# Side-chain replacements in a minibinder for aralkylamine N-acetyltransferase

The target was aralkylamine N-acetyltransferase from Pristionchus.

Target sequence: MDRVTPSFATDTDIPEIWDFMSGDFLENESLNGALQMKKEESRVLFFYLIRKGVSSGTSVLLKNEKGTIVGLRLSSFLDRDGETESDENEENLQFSQKAETIDGLLSVLGEARWDRIPREVSRCFYILVISVHSAYTRRGLGKVLLEFGMDRVREAGATGILSEATALKSQALFAKHGYRILKEVKHADHVDKDGKRIFTCTDGTNCAQLVFRYIDKEID

Starting binder: GEELSREEILREVLENFDVDNVLNRKHAMAISAVDDNEDADTPDGREFDRLEAELQELSAAGDEAGYDRVYAEFQALLDRKRRKRR

Co-folded model of the target and the binder:
């Protein structure tokens, strides 16, 4: 049984974060699994998530005694009035078709999201990726990832936490820790222009959820 | 078949994924994959595991009505557990 230690991610961790994401995460994440996403097809999407998460200074790595990453939280911030309206200036990112398909589902969850977030919340801590290596699950490490480093988050002025729960198991983790569902998209209702279902997951996941909680306040 | 070195990956991410544009993207994307049942040794924890396994079986069988019924039980259990943590 390995000792596992949380720490904040820095730029020098980026290659090892990619190793984790293109390995265990890619193999076990519900949406990537449904599309049979290959490592090359994930590269631009995952590099984008890694860069965004590490640059915030709030992302967390779990490392075993050998220093291998066995879990992570990539995270950033969202501001109520801080979002750009133009896609043409998004650095010419060329997502694969499968990455665009995942983005499409998450974009539906994100439509008008600030109308669903309590008005007094002007900045959310935003969890981009939360994952624990399949060999390290069921040890309470998800809780560690949800709770570690929250002083930095408070100091940045966030009063809420937002994420998309894309898998049955992460949906359960968020619910157990006081997150509420702001919006849910059933995979059966998410269809292409011909009415054909886009996602069919093999792990029992049938929906994606936009989830929220206050950092220091309970929701009635 | 060339694999990027550690240094090439670091350079690629830092140089080609500019943080300023990334922070302002309208389509912020979040993906989660975590499996954590801290209460696994409790009756509720065992019930979570049972319901999840049943959902996987119903999904594989294509039984949408059965899935929806069991999903409602799963959500009710989660709601009950949230109240207990208050």
């Amino acid at each position: 049984m390995d000792r596992v230690t949380p720490s904040f991610a820095t730029d020098t961790d980026i290659p090892e974060i990619w190793d984790f994401m293109s390995g265990d995460f890619l193999e076990n994440e519900s949406l990537n699994g449904a599309l049979q996403m290959k490592k090359e097809e994930s590269r631009v999407l995952f590099f984008y998530l890694i860069r965004k998460g590490v640059s915030s200074g709030t992302s967390v790595l779990l490392k075993n005694e050998k220093g291998t990453i066995v879990g992570l939280r990539l995270s950033s911030f969202l501001d109520r009035d801080g979002e750009t309206e133009s896609d043409e200036n998004e650095e010419n990112l060329q997502f694969s078709q499968k990455a665009e398909t995942i983005d499409g589902l998450l974009s539906v969850l994100g439509e008008a999201r600030w109308d669903r977030i309590p008005r007094e919340v002007s900045r959310c801590f935003y969890i981009l990726v939360i994952s624990v290596h399949s060999a390290y699950t069921r040890r309470g490490l998800g809780k560690v990832l949800l709770e570690f480093g929250m002083d930095r988050v408070r100091e940045a002025g966030a009063t809420g936490i937002l994420s998309e729960a894309t898998a049955l198991k992460s949906q359960a983790l968020f619910a157990k820790h006081g997150y509420r569902i702001l919006k849910e998209v059933k995979h059966a209702d998410h269809v292409d222009k011909d009415g054909k279902r886009i996602f069919t997951c093999t792990d029992g996941t049938n929906c994606a959820q936009l989830v929220f909680r206050y950092i220091d306040k309970e929701i009635d | 078949g060339e694999e990027l070195s550690r240094e090439e990956i670091l350079r690629e991410v830092l140089e080609n994924f500019d943080v300023d544009n990334v922070l302002n993207r309208k389509h912020a994307m979040a993906i989660s994959a975590v499996d954590d049942n801290e209460d696994a040794d409790t009756p509720d924890g065992r019930e979570f595991d049972r319901l999840e396994a049943e959902l996987q079986e119903l999904s594989a069988a294509g039984d949408e009505a059965g899935y929806d019924r069991v999903y409602a039980e799963f959500q009710a259990l989660l709601d009950r557990k949230r109240r207990k943590r208050r």

Every structure and effect described here came from a model's prediction of the interface, not from measurement.

## I31M, F74W and K81M

The first candidate combined I31M, F74W and K81M. The binder's I31 sat in a strand that paired with target L128, its side chain against target F25 and E29. In helix 4, F74 rested on target L168 and A172, and K81 on target K176.

Once these replacements were adopted, the binder was predicted to bind more tightly, and this candidate became the parent sequence. M31 also reached target I102 and added a backbone hydrogen bond to target I130, while W74 and M81 kept the same partners. Flexible methionine may have seated the strand better, but no replacement was tested alone.

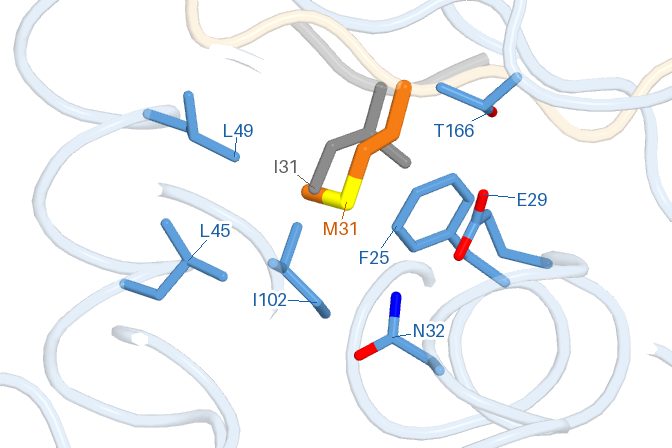
I31M among target F25, E29 and I102, with the old side chain gray, the new one orange and target residues blue. Dashes in these pictures mark polar contacts in a single prediction; the discussion ignores those that don't recur across predictions.

## N24E, R25Y and M29F

Next came N24E in helix 2, with R25Y and M29F in the following loop. N24 only grazed the target, R25 formed salt bridges with target E90 and D103, and M29 lay against target L45, F95 and D103.

The model indicated unaltered binding, so the parent sequence stayed. E24 remained peripheral, Y25 kept some packing but lost the salt bridges, and F29 added target L49 and L106. Extra nonpolar contact may have offset the lost charge pairs.

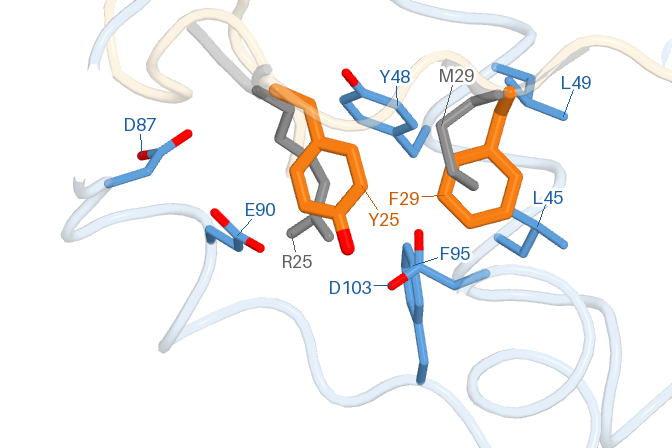
M29F and R25Y near target L45, L49, E90, F95 and D103.

## V13W and D35W

This candidate introduced V13W and D35W. V13, in helix 1, fitted against target I14, F47 and R51. Loop residue D35 formed salt bridges with target R138 and K169 and paired with the backbone of that arginine.

With these replacements, the modelled association seemed to deteriorate, and both were dropped. W13 kept its partners, but binder L10 and L14 came off target I14, suggesting that the bulky ring displaced the helix. W35 lost the salt bridges and backbone bond. Either change could have contributed.

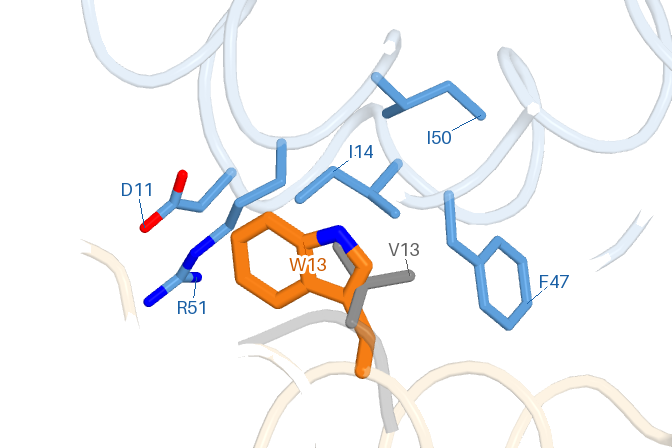
V13W beside target I14, F47 and R51.

## L14Q

L14Q put a polar amide in helix 1, where leucine had touched target D11, I14 and R51.

Were it adopted, the target was expected to be held equally tightly, so the parent sequence was retained. Q14 exchanged that packing for a hydrogen bond to target D11, apparently an even trade on this partly charged surface.

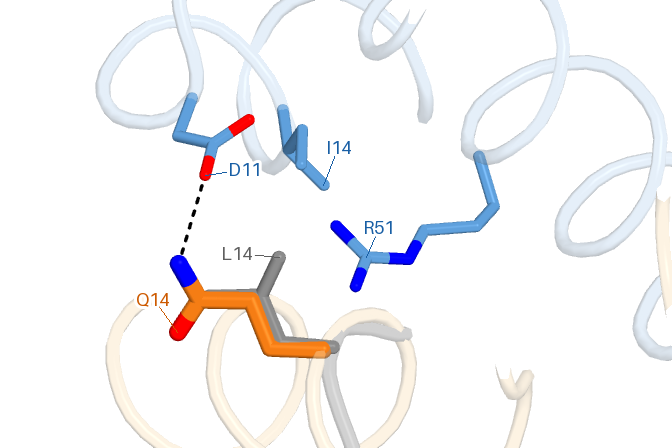
L14Q with target D11, I14 and R51.

## R6H, N24H and L55F

R6H, N24H and L55F each fell in a different helix. R6 formed a salt bridge with target E16, bonded to the backbone of target T12 and touched target P15. N24 was peripheral, and L55 leaned on target L168.

Once these were in place, the binder was predicted to bind as before, and none was kept. H6 still touched target P15 and hydrogen-bonded to target D19, perhaps compensating for the lost bonds. H24 stayed marginal, and F55 found no additional partner.

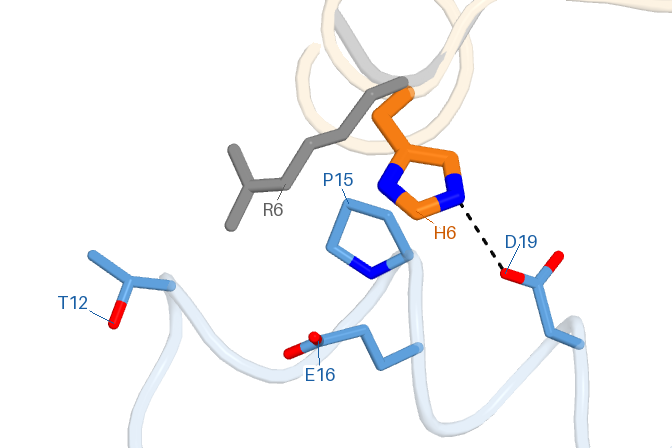
R6H near target T12, P15, E16 and D19.

## R82Y

R82Y changed a helix 4 arginine that touched target K176 and formed a salt bridge with target D220.

Computed binding was unaltered, and the arginine stayed. Y82 lay along target K176, H177 and G178, which suggested that the salt bridge was replaceable.

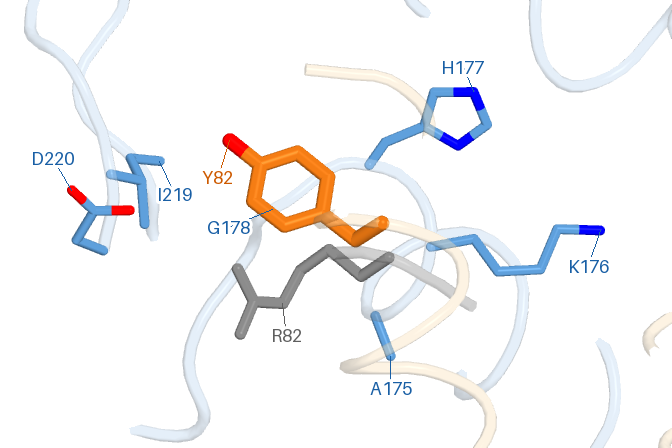
R82Y beside target K176, H177, G178 and D220.

## D35Q

D35Q removed the charge from the binder aspartate that paired with target R138 and K169.

With D35Q, the predicted association seemed to hold, and the parent sequence stood. Q35 merely rested on target K169, without the salt bridges or backbone bond. These therefore looked dispensable, pointing to tryptophan bulk, at position 13 or 35, as the earlier problem.

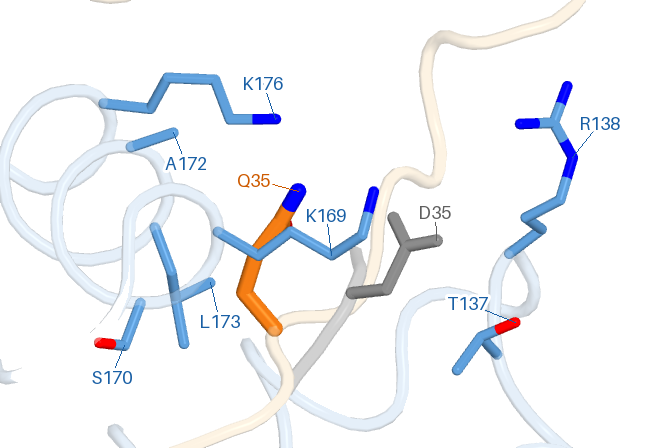
D35Q near target T137, R138 and K169.

## F17I and A28V

F17I and A28V were both loop replacements. F17 spread across target V44, F47, Y48, R51 and L93, while A28 touched target Y126.

Had they been adopted, the predicted grip would have been equally tight; neither went forward. I17 retained only target F47 and R51, whereas V28 added target K52 and L128 and a backbone hydrogen bond to target Y126. A gain in one loop may have balanced a loss in the other.

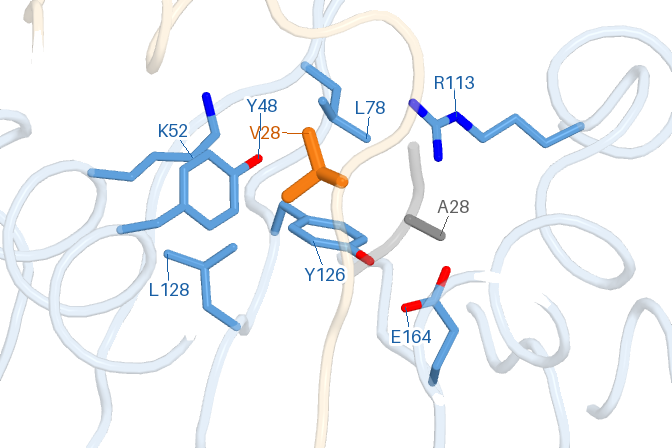
A28V among target K52, Y126 and L128.

## H27S and E52Y

This candidate paired H27S with E52Y. Loop residue H27 hydrogen-bonded to target D103 and S107. E52, in helix 3, lay on target L168 and K169, forming a salt bridge with the lysine.

Once the pair was adopted, the binder bound more tightly in the prediction, giving a new parent sequence. S27 kept the bond to target D103. Y52 preserved the packing and traded the salt bridge for a hydrogen bond to the backbone of target D203. A ring plausibly suited the leucine and the lysine's hydrocarbon stem, although the serine's share could not be separated.

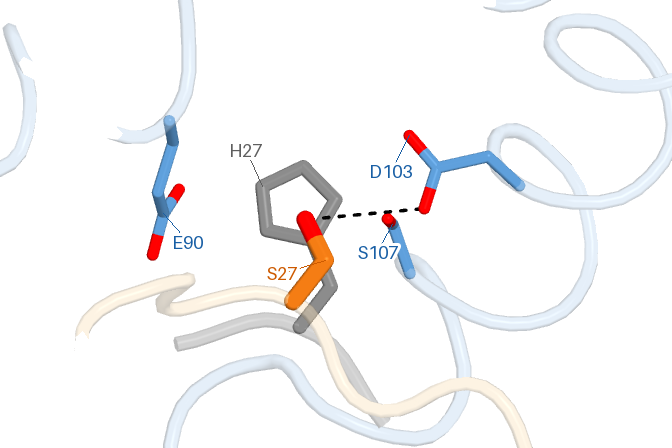
H27S with target E90, D103 and S107.

## E3D

E3D shortened an acidic residue near the binder's N-terminus that only brushed target K39.

The model returned unaltered binding, and the replacement was set aside. D3 was just as marginal, so there was probably little to gain or lose.

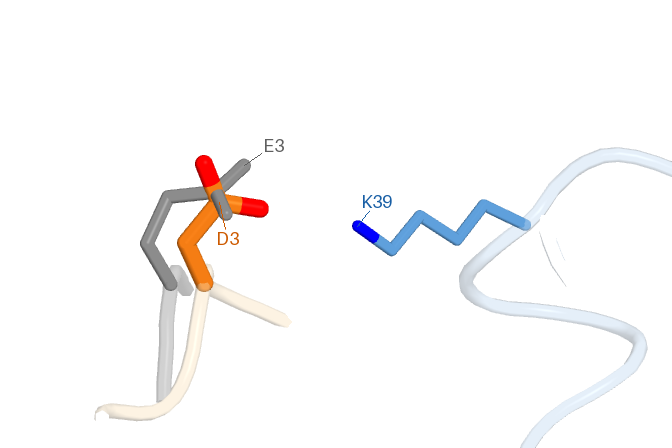
E3D near target K39.

## R6D, R25Y and Y67R

R6D, R25Y and Y67R all altered charge. R6 engaged target T12, P15 and E16, and R25 had a salt bridge with target D103. In helix 4, Y67 bonded to the backbone of target G204 and lay against target N206.

With these replacements, the computed association seemed to deteriorate sharply, and all were discarded. D6 found target W18 and K39 but sat near the like charge of target D19, and binder I9 left target P15 and W18. Y25 touched only target F95, and R67 bonded to target N206 instead of G204. Since R25Y had been tolerated in other company, a disturbed helix 1 or the loss of Y67 seemed likelier causes.

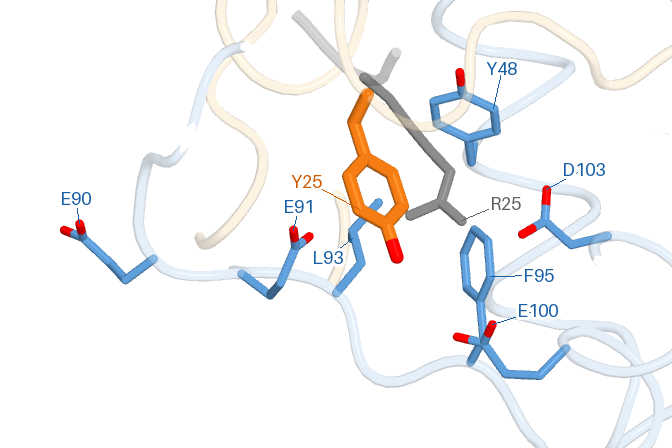
R25Y near target Y48, E90, F95 and D103.

## F17L, M31Y and S32L

Here F17L accompanied the strand replacements M31Y and S32L. F17 covered the patch around target F47 and Y48. M31 paired with the backbones of target L128 and I130, and S32 hydrogen-bonded to target T166 and S170.

Were these adopted, the target was expected to be held more weakly, so the parent sequence remained. L17 touched only target F47, Y31 only target F25, and the hydrogen bonds from binder positions 31 and 32 disappeared. A smaller residue at 17 had been tolerated before, so the likelier explanation was that larger side chains pried the strand away.

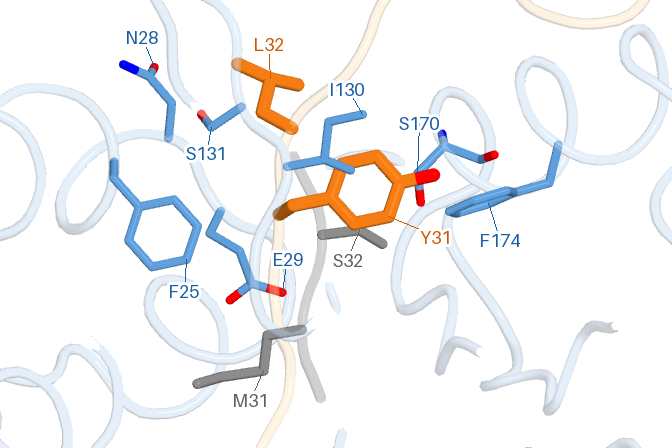
M31Y and S32L near target F25, E29, I130 and S170, with the old binder laid onto the new pose.

## L4N and M29H

L4N and M29H made loop positions more polar. L4 skimmed target R43 and F47, while M29 rested on target L45 and D103.

Once both were introduced, the binder was modelled as binding much as before, and neither was retained. N4 made no lasting contact. H29 added target Y48 and F95 and hydrogen-bonded to target D103. This mixed pocket apparently accepted methionine, phenylalanine or histidine.

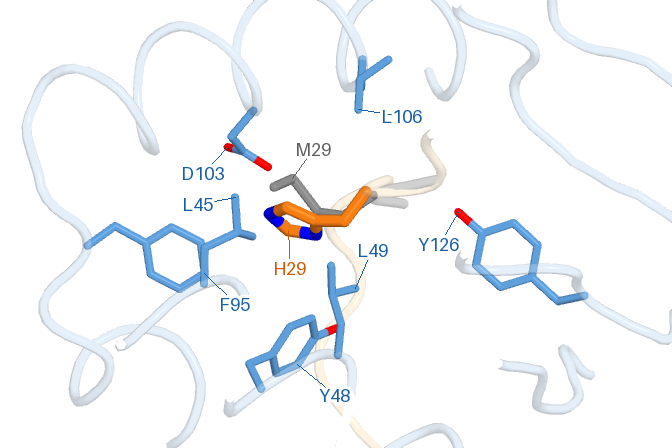
M29H among target L45, Y48, F95 and D103.

## A33S, Y71Q and M81E

The next candidate carried A33S, Y71Q and M81E. Strand residue A33 paired with target I130 and V132. In helix 4, Y71 touched target L168 and hydrogen-bonded to target E184 and Q209, while M81 lay on target K176.

The model indicated greatly impaired binding, and the candidate was dropped. S33 and E81 kept their contacts, but Q71 left the tyrosine's partners for target K186 and N206. Losing the ring and its well-placed hydroxyl was the most visible explanation, though added polarity at the other positions may also have been costly.

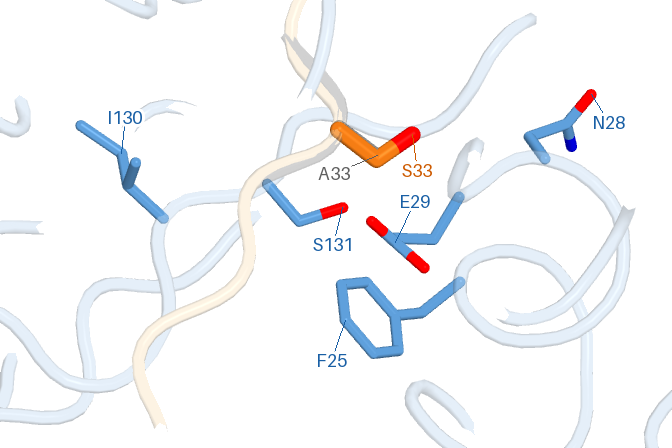
A33S beside target F25, E29, I130 and S131.

## F48L

F48L trimmed a helix 3 phenylalanine that rested on target A172.

With F48L, the predicted association seemed to improve, and it joined the parent sequence. L48 scarcely reached target A172 and K176, so its own contacts did not explain the gain. The smaller side chain may have let the nearby loop settle, since binder D35 now formed a salt bridge with target R138, although binder D36 lost some packing.

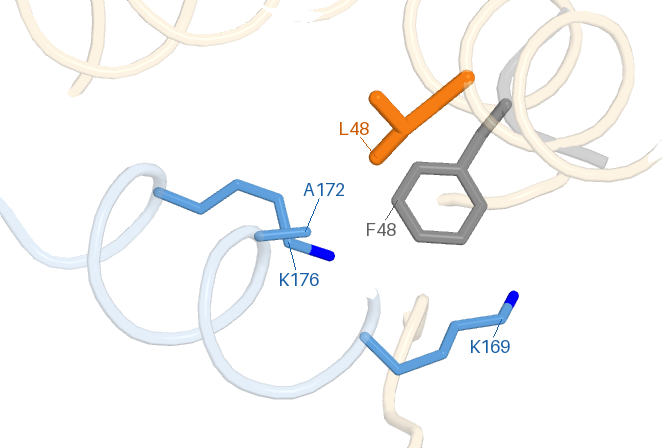
F48L near target K169, A172 and K176.

## R82A

R82A removed most of a helix 4 side chain that now touched target A175 and G178.

Had it been adopted, the target would have been held equally tightly by prediction, so it was passed over. A82 touched target K176. Together with R82Y, this suggested that the position asked little of its side chain.

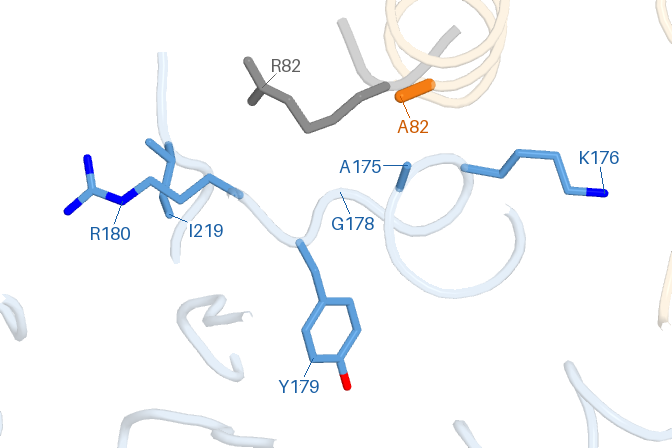
R82A with target A175, K176 and G178.

## S59M

S59M lengthened a helix 3 serine that had only fleeting contact with target C201 and G204.

Once it was in place, the binder was predicted to bind as before, and the serine stayed. M59 settled against target G204 and N206, but this polar loop probably offered little reward for a hydrophobic side chain.

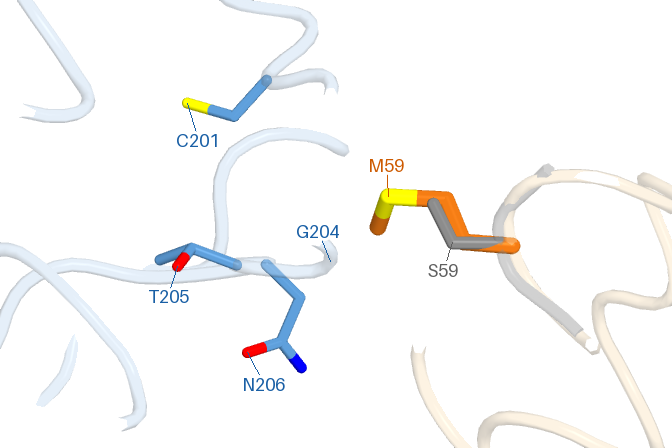
S59M beside target C201, G204 and N206.

## L23Q

L23Q altered a helix 2 leucine that lay against target K52 and hydrogen-bonded to it through the binder's backbone.

Modelled binding was unaltered, and the leucine was kept. Q23 hardly met target K52 and S55, implying that the lost contacts had contributed little.

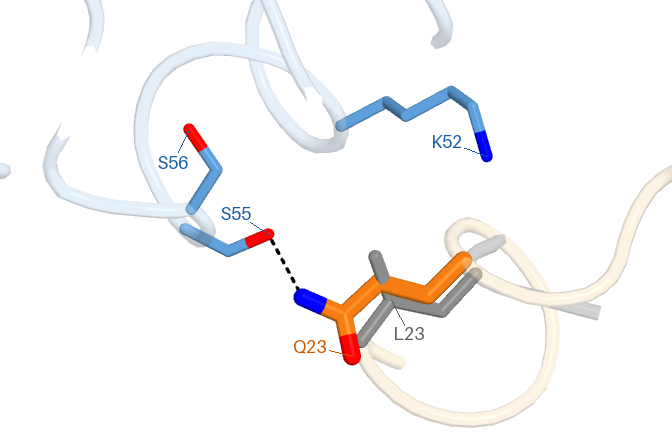
L23Q near target K52, S55 and S56.

## I31M, F74W, K81M, H27S, E52Y and F48L together

The best design overall carried these replacements and was predicted to bind far better than the starting binder, with a confidently modelled interface.

Final binder: GEELSREEILREVLENFDVDNVLNRKSAMAMSAVDDNEDADTPDGRELDRLYAELQELSAAGDEAGYDRVYAEWQALLDRMRRKRR

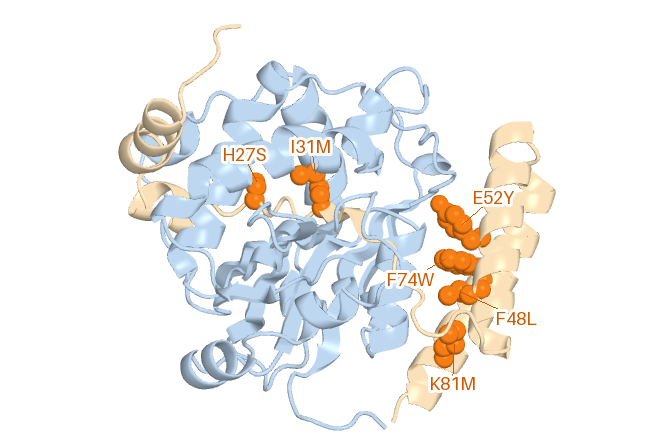
The whole final complex, with the target pale blue, the binder pale orange and side chains that differ from the start as orange spheres.

## What the predictions favored

At the centre, the predictions favored a binder strand at positions 31 to 34 running along target L128 to V132. It carried flexible methionine at 31, small hydrogen-bonding serine at 32, and alanine and valine at 33 and 34. Beyond it, binder D36 bonded to the target backbone from R138 to K143, though it was never varied.

Around target L168, the favored binder residues were aromatic: Y52, W74 and Y71, whose hydroxyl reached target E184 and Q209. Nearby, binder Y67 bonded to the backbone of target G204, and leucine was preferred to phenylalanine at 48. That was the only gain isolated to one replacement; S27 and M81 came only in combinations. Helix 1 offered aliphatic side chains at 9, 10 and 13 to the patch formed by target I14, P15 and F47.

Binder positions 3, 14, 23, 59 and 82 tolerated the replacements tried, and extra contact did not guarantee tighter predicted binding. The changes to avoid, all inferred from combined replacements, were bulky residues crowding 31 and 32, tryptophan at 13 together with 35, an acid at 6, and the loss of tyrosine at 67 or 71.